Nanobody variants against a DUF2493 domain-containing protein

Target, a DUF2493 domain-containing protein from Hyphomicrobiales: MDIGHGNGVERVAVVGSRERLDRHAVEAAIAALPAGTIVVSGGCRGVDSWAADAARARGLPVTELLPDLGGVRSRGEASRRYHERNQQVVDAADRVIAFVAPSRKGGTEDTIRRAQRAGKPVQIA

Starting binder, a 115-residue nanobody (VHH): QLQLVESGGGLVQAGGSMRLSCAASRNTDYDYVGWHRQAPGKQRELVAKILGRRTDYADSVKGRFTISRDNTKNTVYLQMNSLKVEDTAVYYCAAIDIDPRDVYWGQGTQVTVSS

Here is the predicted structure of the unmutated complex.
Amino acid sequence: MDIGHGNGVERVAVVGSRERLDRHAVEAAIAALPAGTIVVSGGCRGVDSWAADAARARGLPVTELLPDLGGVRSRGEASRRYHERNQQVVDAADRVIAFVAPSRKGGTEDTIRRAQRAGKPVQIA
Amino acid sequence: QLQLVESGGGLVQAGGSMRLSCAASRNTDYDYVGWHRQAPGKQRELVAKILGRRTDYADSVKGRFTISRDNTKNTVYLQMNSLKVEDTAVYYCAAIDIDPRDVYWGQGTQVTVSS
Repeated sequence: MDIGHGNGVERVAVVGSRERLDRHAVEAAIAALPAGTIVVSGGCRGVDSWAADAARARGLPVTELLPDLGGVRSRGEASRRYHERNQQVVDAADRVIAFVAPSRKGGTEDTIRRAQRAGKPVQIA
Repeated sequence: QLQLVESGGGLVQAGGSMRLSCAASRNTDYDYVGWHRQAPGKQRELVAKILGRRTDYADSVKGRFTISRDNTKNTVYLQMNSLKVEDTAVYYCAAIDIDPRDVYWGQGTQVTVSS
């Protein structure tokens, strides 16, 4: 196995509800990833930041994909920009780990639906 | 309803410092706050943003401006150091609530940097 495998490093998106307060669960999920895994994060506070921090502490590469909110003036435009970012997160990943809230509402659920539509595995945490 | 109130603007000499404040009228759970500015004859531009714990800056202000958040006061600050005449503008803060993602703008505060 040579060059074709060497750049086949898995990309894992870690997303989650702002209602999740269990930082240690996110850290444990990152600790369980194979060496060299690329962690994809949406850049928000909470799960996104905990995943990015833990990945960096392990020396894993991190891709942070923030929504483009410059100049946004309306709720509809803001929603489109957040949804675009969620799609970018799914596009950049081979699979998703999603830290959900009991409510099963919000941006994490949008990301899950997008991953499912793209045929990408979703691990519900 | 959420209101944003900017304060701290005024006249300052080049090389000086100034801190702008953007206070929310109530406690709110928001992920995004951005500082924007509009100089005479120019379009409004993003200067600094804070999203979660991540901050980002326009190239023209990197190393001179710092955005920060004080959750106990529901306030976001823009610390502006080493001010230049070209920093003269009306500075606006904007916030986007996470749910229902309403967008709020302040009224703006004038910053004038004299040589």

The site on the target was built mostly from loops and helices. It was rich in arginine, with R18, R45 and R73 in loops and R56 and R75 in helices. It also offered the acidic D53 and E64, a largely nonpolar loop surface at L66, P67, L69 and V72, and a helical face carrying A78, S79 and Y82. Numbering is sequential along each chain and follows no antibody scheme.

Every structure here was computed, and every binding outcome is a prediction from the modeled interface, not a measurement. Each design added one edit to the best binder so far, called the working design, and was compared with it.

1. For D31R, in CDR1, the model expected binding to fall. In the starting binder, D31 formed a salt bridge with target R45, whereas the arginine variant could not be placed reliably on the target. Reversing the charge presumably turned an attraction into a repulsion. The starting sequence remained the working design.

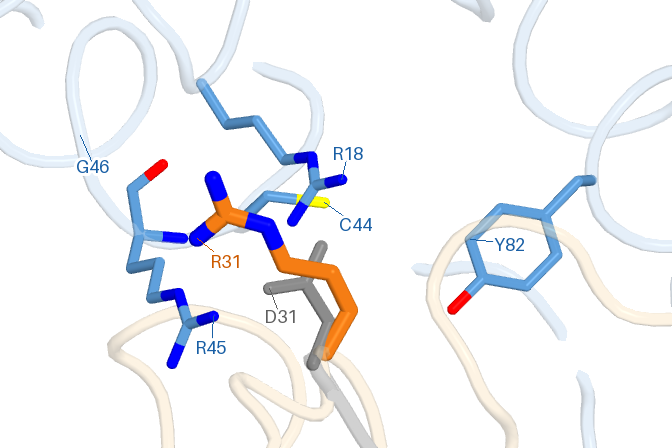
D31R, laid onto the earlier design's pose, with the old side chain in gray, the new one in orange and target R18, C44, R45, G46 and Y82 in blue. These views use one predicted model apiece and draw its polar contacts as dashes; only those that persist from model to model count as bonds in the text.

2. Variant Y32L, also in CDR1, showed a loss in predicted affinity and was set aside. The binder's tyrosine had rested against target L69, and with leucine there was no dependable model of the complex. Leucine is hydrophobic too, so the reach or flat face of the ring may have been what suited this loop.

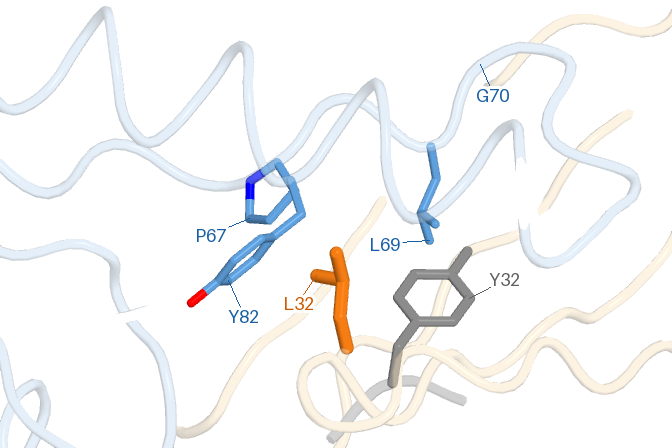
Y32L beside target P67, L69, G70 and Y82.

3. The binder bearing D31Y was predicted to engage the target less tightly than the working design did, so D31 stayed. Tyrosine put a bulky, neutral ring in place of the carboxylate that had paired with target R45. Loss of that pairing is a likely cause, although the variant's position on the target was uncertain.

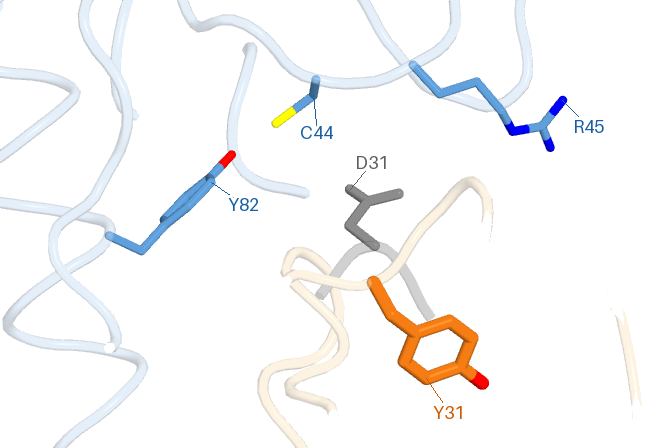
D31Y with target C44, R45 and Y82.

4. Carrying D31M, the binder was expected to attach less firmly, and the edit was dropped. Methionine is flexible and usually easier to accommodate than a ring, but it cannot replace the salt bridge to target R45. Again no trustworthy pose emerged. The result suggested that the trouble at this position went beyond ring bulk or positive charge.

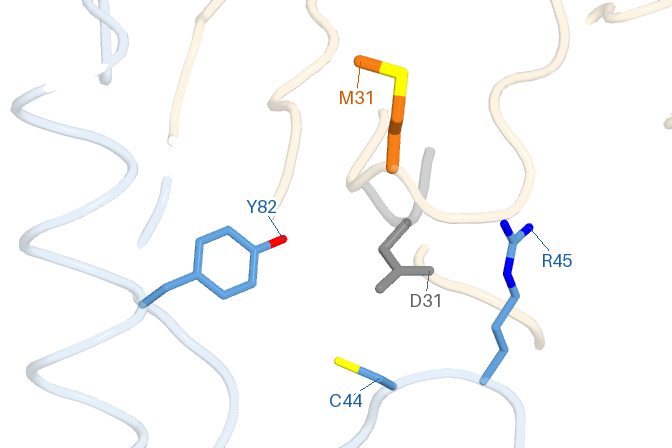
D31M, laid onto the earlier design's pose, near target C44, R45 and Y82.

5. With I98Y, in CDR3, predicted affinity improved, and this became the working design. Both isoleucine and tyrosine lay against target R18, but an aromatic ring can offer a guanidinium group stacking and cation-π interactions, which may account for the gain. Elsewhere, binder D31 acquired a hydrogen bond to target Y82, while binder Y30 lost its backbone hydrogen bond to target R45 and binder I96 lost contact with target A78.

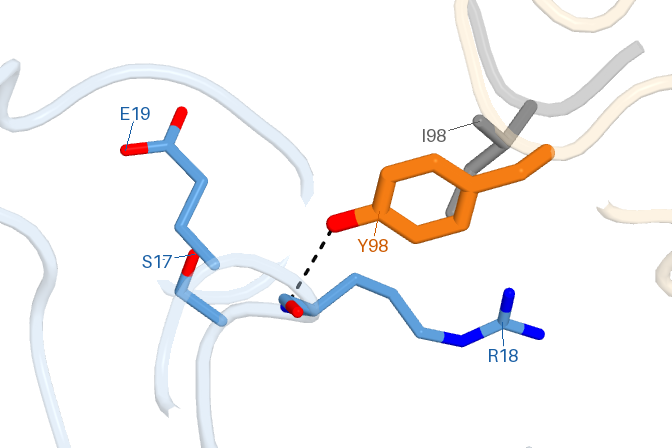
I98Y next to target S17, R18 and E19.

6. For D31N, the model expected binding to fall sharply, and the aspartate was retained. In the working design, binder D31 now formed a salt bridge with target R18, and both hydrogen-bonded to and lay against target Y82. The asparagine variant gave no convincing complex. Because asparagine keeps nearly the same shape, the negative charge appeared to be what mattered, consistent with the earlier replacements here.

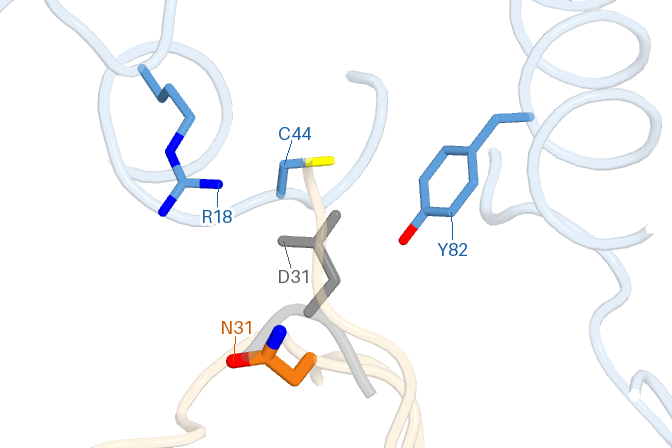
D31N with target R18, C44 and Y82.

7. Variant P100D, in CDR3, showed a large gain in predicted affinity and joined I98Y in the working design. Proline had simply leaned on target R75, whereas binder D100 made a backbone hydrogen bond to it. Removing the proline ring frees the backbone, and an acid suits these basic surroundings, so either effect could have helped. CDR1 also rearranged: binder D29 settled against target R45, and binder Y30 against target R18 and R45. Binder D29 and D31 gave up their salt bridges to target R18, and D31 its hydrogen bond to target Y82.

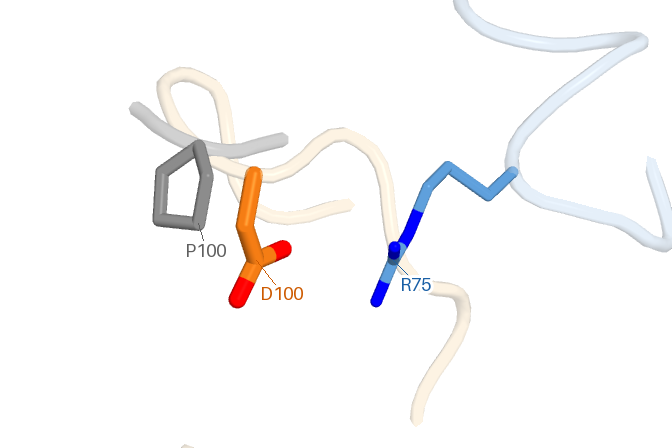
P100D beside target R75.

8. The binder bearing Y30E, in CDR1, was predicted to engage the target far less tightly and was not kept. Glutamate preserved the tyrosine's contacts with target R18 and R45 and even added a salt bridge to R18, so the contacts alone did not explain the loss. Perhaps these arginines were better served here by a broad ring than by another charge.

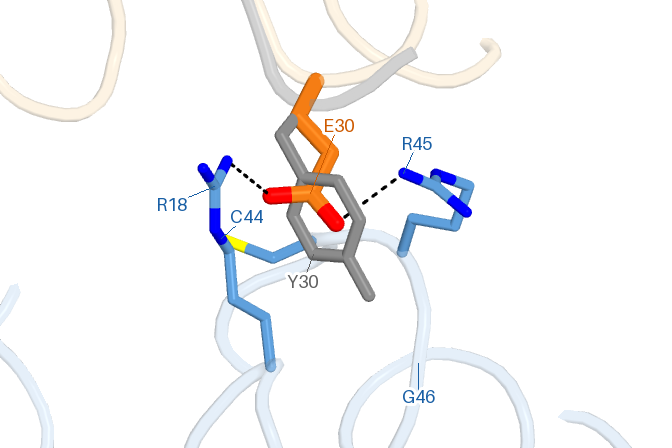
Y30E with target R18, C44, R45 and G46.

9. Carrying R101M, in CDR3, the binder was expected to attach much less firmly, so arginine stayed. Binder R101 had lain against target Y82, and methionine touched target A78 and S79 as well. Nearby, binder Y98 lost its packing against target R18 while binder D99 moved against that arginine. The wider contact with the helix may not have repaid this shift, or the loss of the flat guanidinium group.

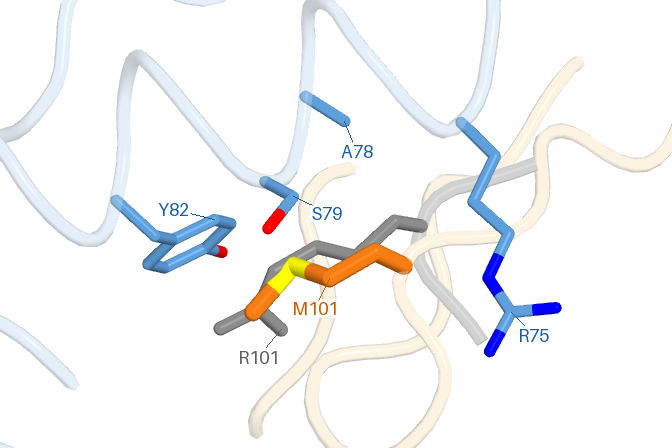
R101M alongside target R75, A78, S79 and Y82.

10. With D99Y, in CDR3, predicted affinity was greatly diminished, and the edit was discarded. Binder D99 had formed a salt bridge with target R18, while tyrosine merely rested against it. A ring had helped next door at binder position 98, but position 99 seemed to be needed for the countercharge.

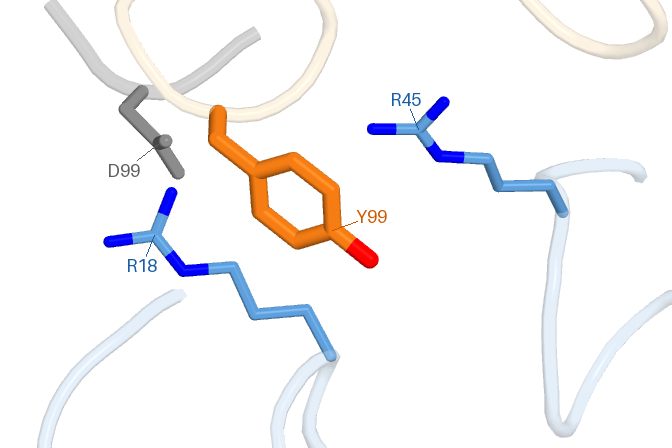
D99Y with target R18 and R45.

11. For R53L, in CDR2, the model expected binding to fall steeply, leaving the working design unchanged. Binder R53 had formed a salt bridge with target D53 and touched target R45, despite sitting near the positive charges of target R45 and R56. Leucine made no lasting contact, and binder R26 came close to the like-charged target R18. The salt bridge and packing apparently outweighed the repulsion that came with them.

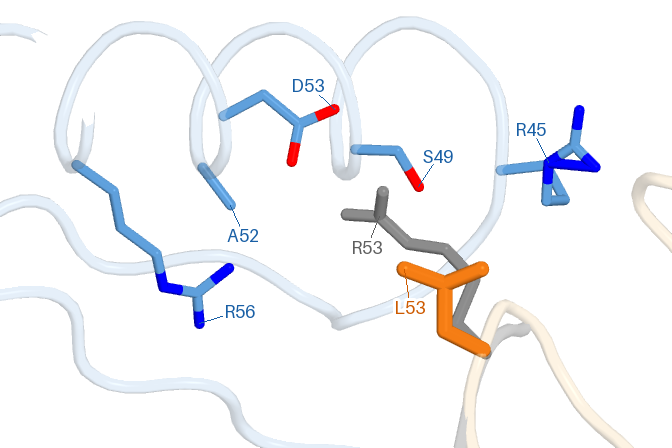
R53L near target R45, S49, A52, D53 and R56.

12. Variant D29S, in CDR1, showed a large loss in predicted affinity and was rejected. The aspartate had both lain against and ion-paired with target R45, whereas serine found no stable partner. Binder R53 also lost its salt bridge to target D53, and binder Y30 exchanged contact with target R18 for target S49. This suggested that the acid helped to position neighboring parts of the interface.

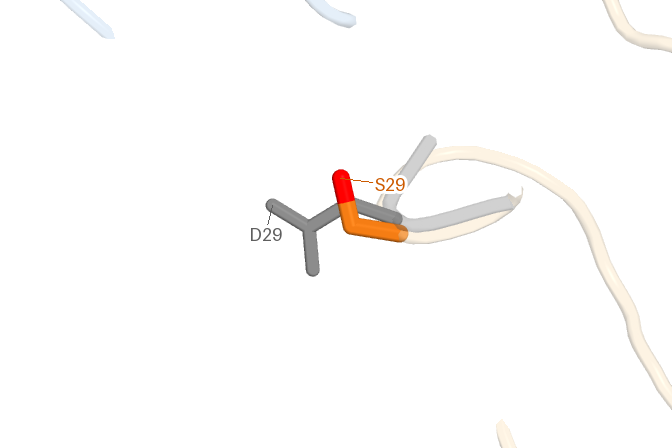
D29S, with the old binder laid onto the new pose and no target residue close enough to be drawn.

13. The binder bearing Y30F was predicted to engage the target less tightly, so tyrosine was kept. Binder Y30 had rested on target R18 and R45, but phenylalanine only grazed R45. Binder D29 and D31 regained salt bridges to target R18, while framework L46 of the binder lost touch with target G70. The hydroxyl, the only chemical difference, may have helped to seat the ring.

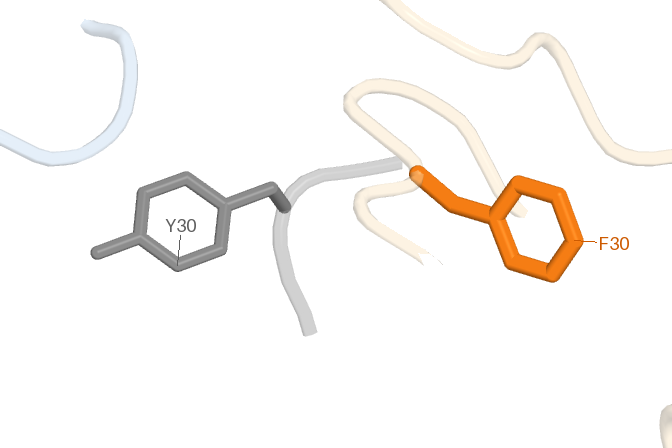
Y30F, with the old binder laid onto the new pose and no target residue within drawing distance.

14. Carrying R101G, the binder was expected to attach far less firmly, and the edit went no further. Glycine removed the side chain that had met target Y82, and the model could not settle on a bound arrangement. Lost packing and a more flexible CDR3 were both plausible causes.

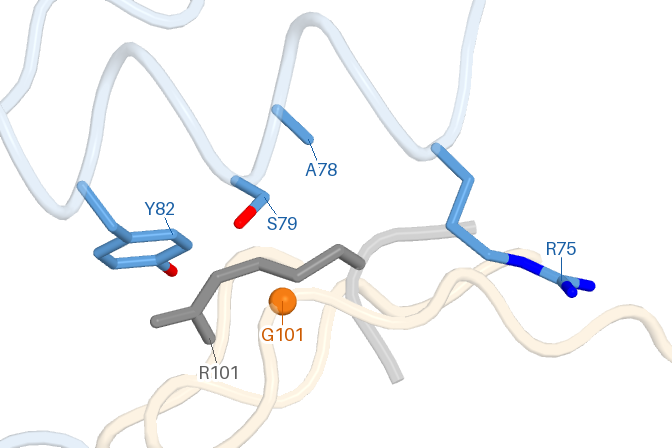
R101G with target R75, A78, S79 and Y82.

15. With R101Y, predicted affinity improved, and the edit entered the working design alongside I98Y and P100D. Where arginine had touched target Y82, tyrosine covered target A78, S79 and Y82, with no contact changes elsewhere. Methionine had reached the same residues and also removed the positive charge, yet fared badly. The advantage therefore probably lay in how a large, flat side chain fitted the helix.

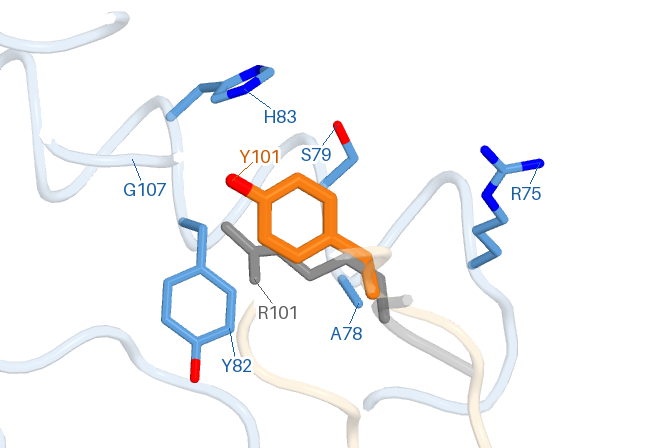
R101Y alongside target R75, A78, S79, Y82, H83 and G107.

16. For Y101T, the model expected binding to fall a long way, and tyrosine remained. Threonine still touched target A78, S79 and Y82, though a small, branched side chain presumably covered them less fully. In CDR1, binder Y30 traded its packing against target R18, R45 and G46 for a backbone hydrogen bond to R45. New contacts from binder D31 to target C44 and from binder R44 to target R73 did not make up the difference.

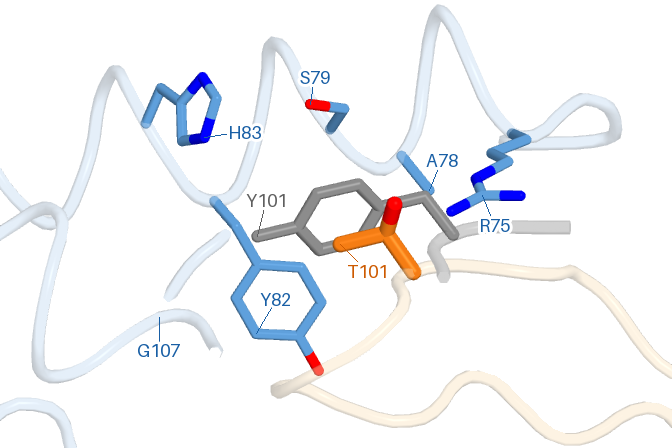
Y101T alongside target R75, A78, S79, Y82, H83 and G107.

17. Variant I96W, in CDR3, showed a large loss in predicted affinity and was not carried forward. The binder's isoleucine had nestled among target L69, V72 and A78, and the tryptophan variant could not be placed with any certainty. The indole was probably too large for this compact hydrophobic patch.

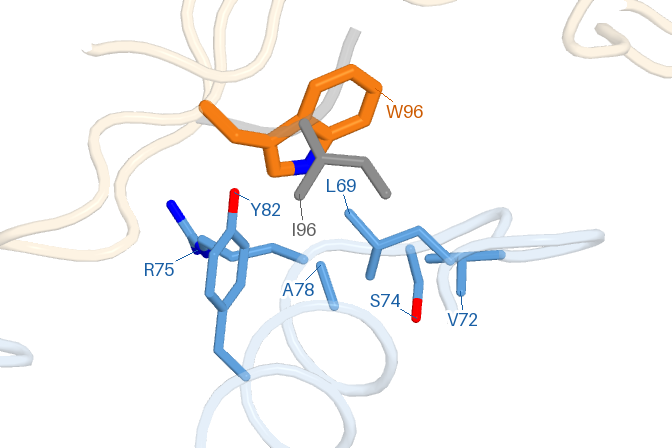
I96W among target L69, V72, S74, R75, A78 and Y82.

18. The binder bearing Y30F, this time with Y101 present, was predicted to engage the target far less tightly than the working design, which stood. Binder Y30 had lain against target R18, R45 and G46, whereas phenylalanine made only a backbone hydrogen bond to R45. Binder D31 gained contact with target Y82, but binder Y32 and L46 both came away from target G70. In both backgrounds the hydroxyl seemed to influence how CDR1 sat, although no specific partner for it was evident.

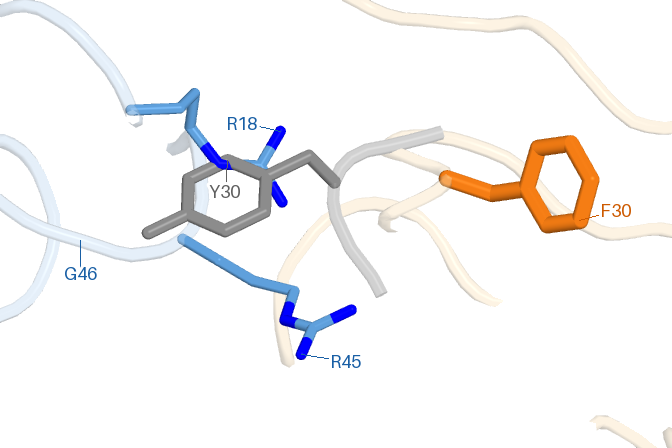
Y30F with target R18, R45 and G46.

The best design of the series was I98Y/P100D/R101Y, which had a confidently modeled interface and was predicted to bind far better than the starting nanobody.

Its sequence: QLQLVESGGGLVQAGGSMRLSCAASRNTDYDYVGWHRQAPGKQRELVAKILGRRTDYADSVKGRFTISRDNTKNTVYLQMNSLKVEDTAVYYCAAIDYDDYDVYWGQGTQVTVSS

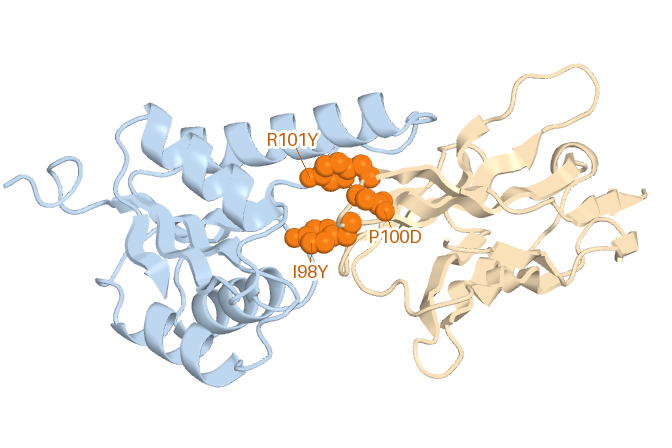
The whole final complex, with the target in pale blue, the binder in pale orange and the side chains of I98Y/P100D/R101Y as orange spheres.

Taken together, the predictions favored a binder that met the target's arginines with both acids and tyrosines, each in its own place. Binder D29 paired with target R45, and binder D99 with target R18, while binder Y30 and Y98 supplied rings against that same basic patch. Aspartate was much preferred to proline at binder position 100, beside target R75. Binder D31 outranked every replacement tried in the earlier backgrounds, although it had no steady contact in the final complex.

Elsewhere, the predictions favored a large, flat side chain at binder position 101, best of all tyrosine, against target A78, S79 and Y82. They also favored keeping binder I96 and Y32 against the surface around target L69, and binder R53 opposite target D53. Binder R54 and D102 formed salt bridges with target E64 and R75 respectively, and binder L46, L51 and V103 added packing, but these positions were never varied.

The changes to avoid, on these predictions, were removing the binder's acids at 29, 31 or 99, replacing Y30 even with phenylalanine, putting leucine at 32 or 53, putting tryptophan at 96, and using a small side chain or methionine at 101. An extra salt bridge or a wider set of contacts was not enough on its own to improve predicted binding.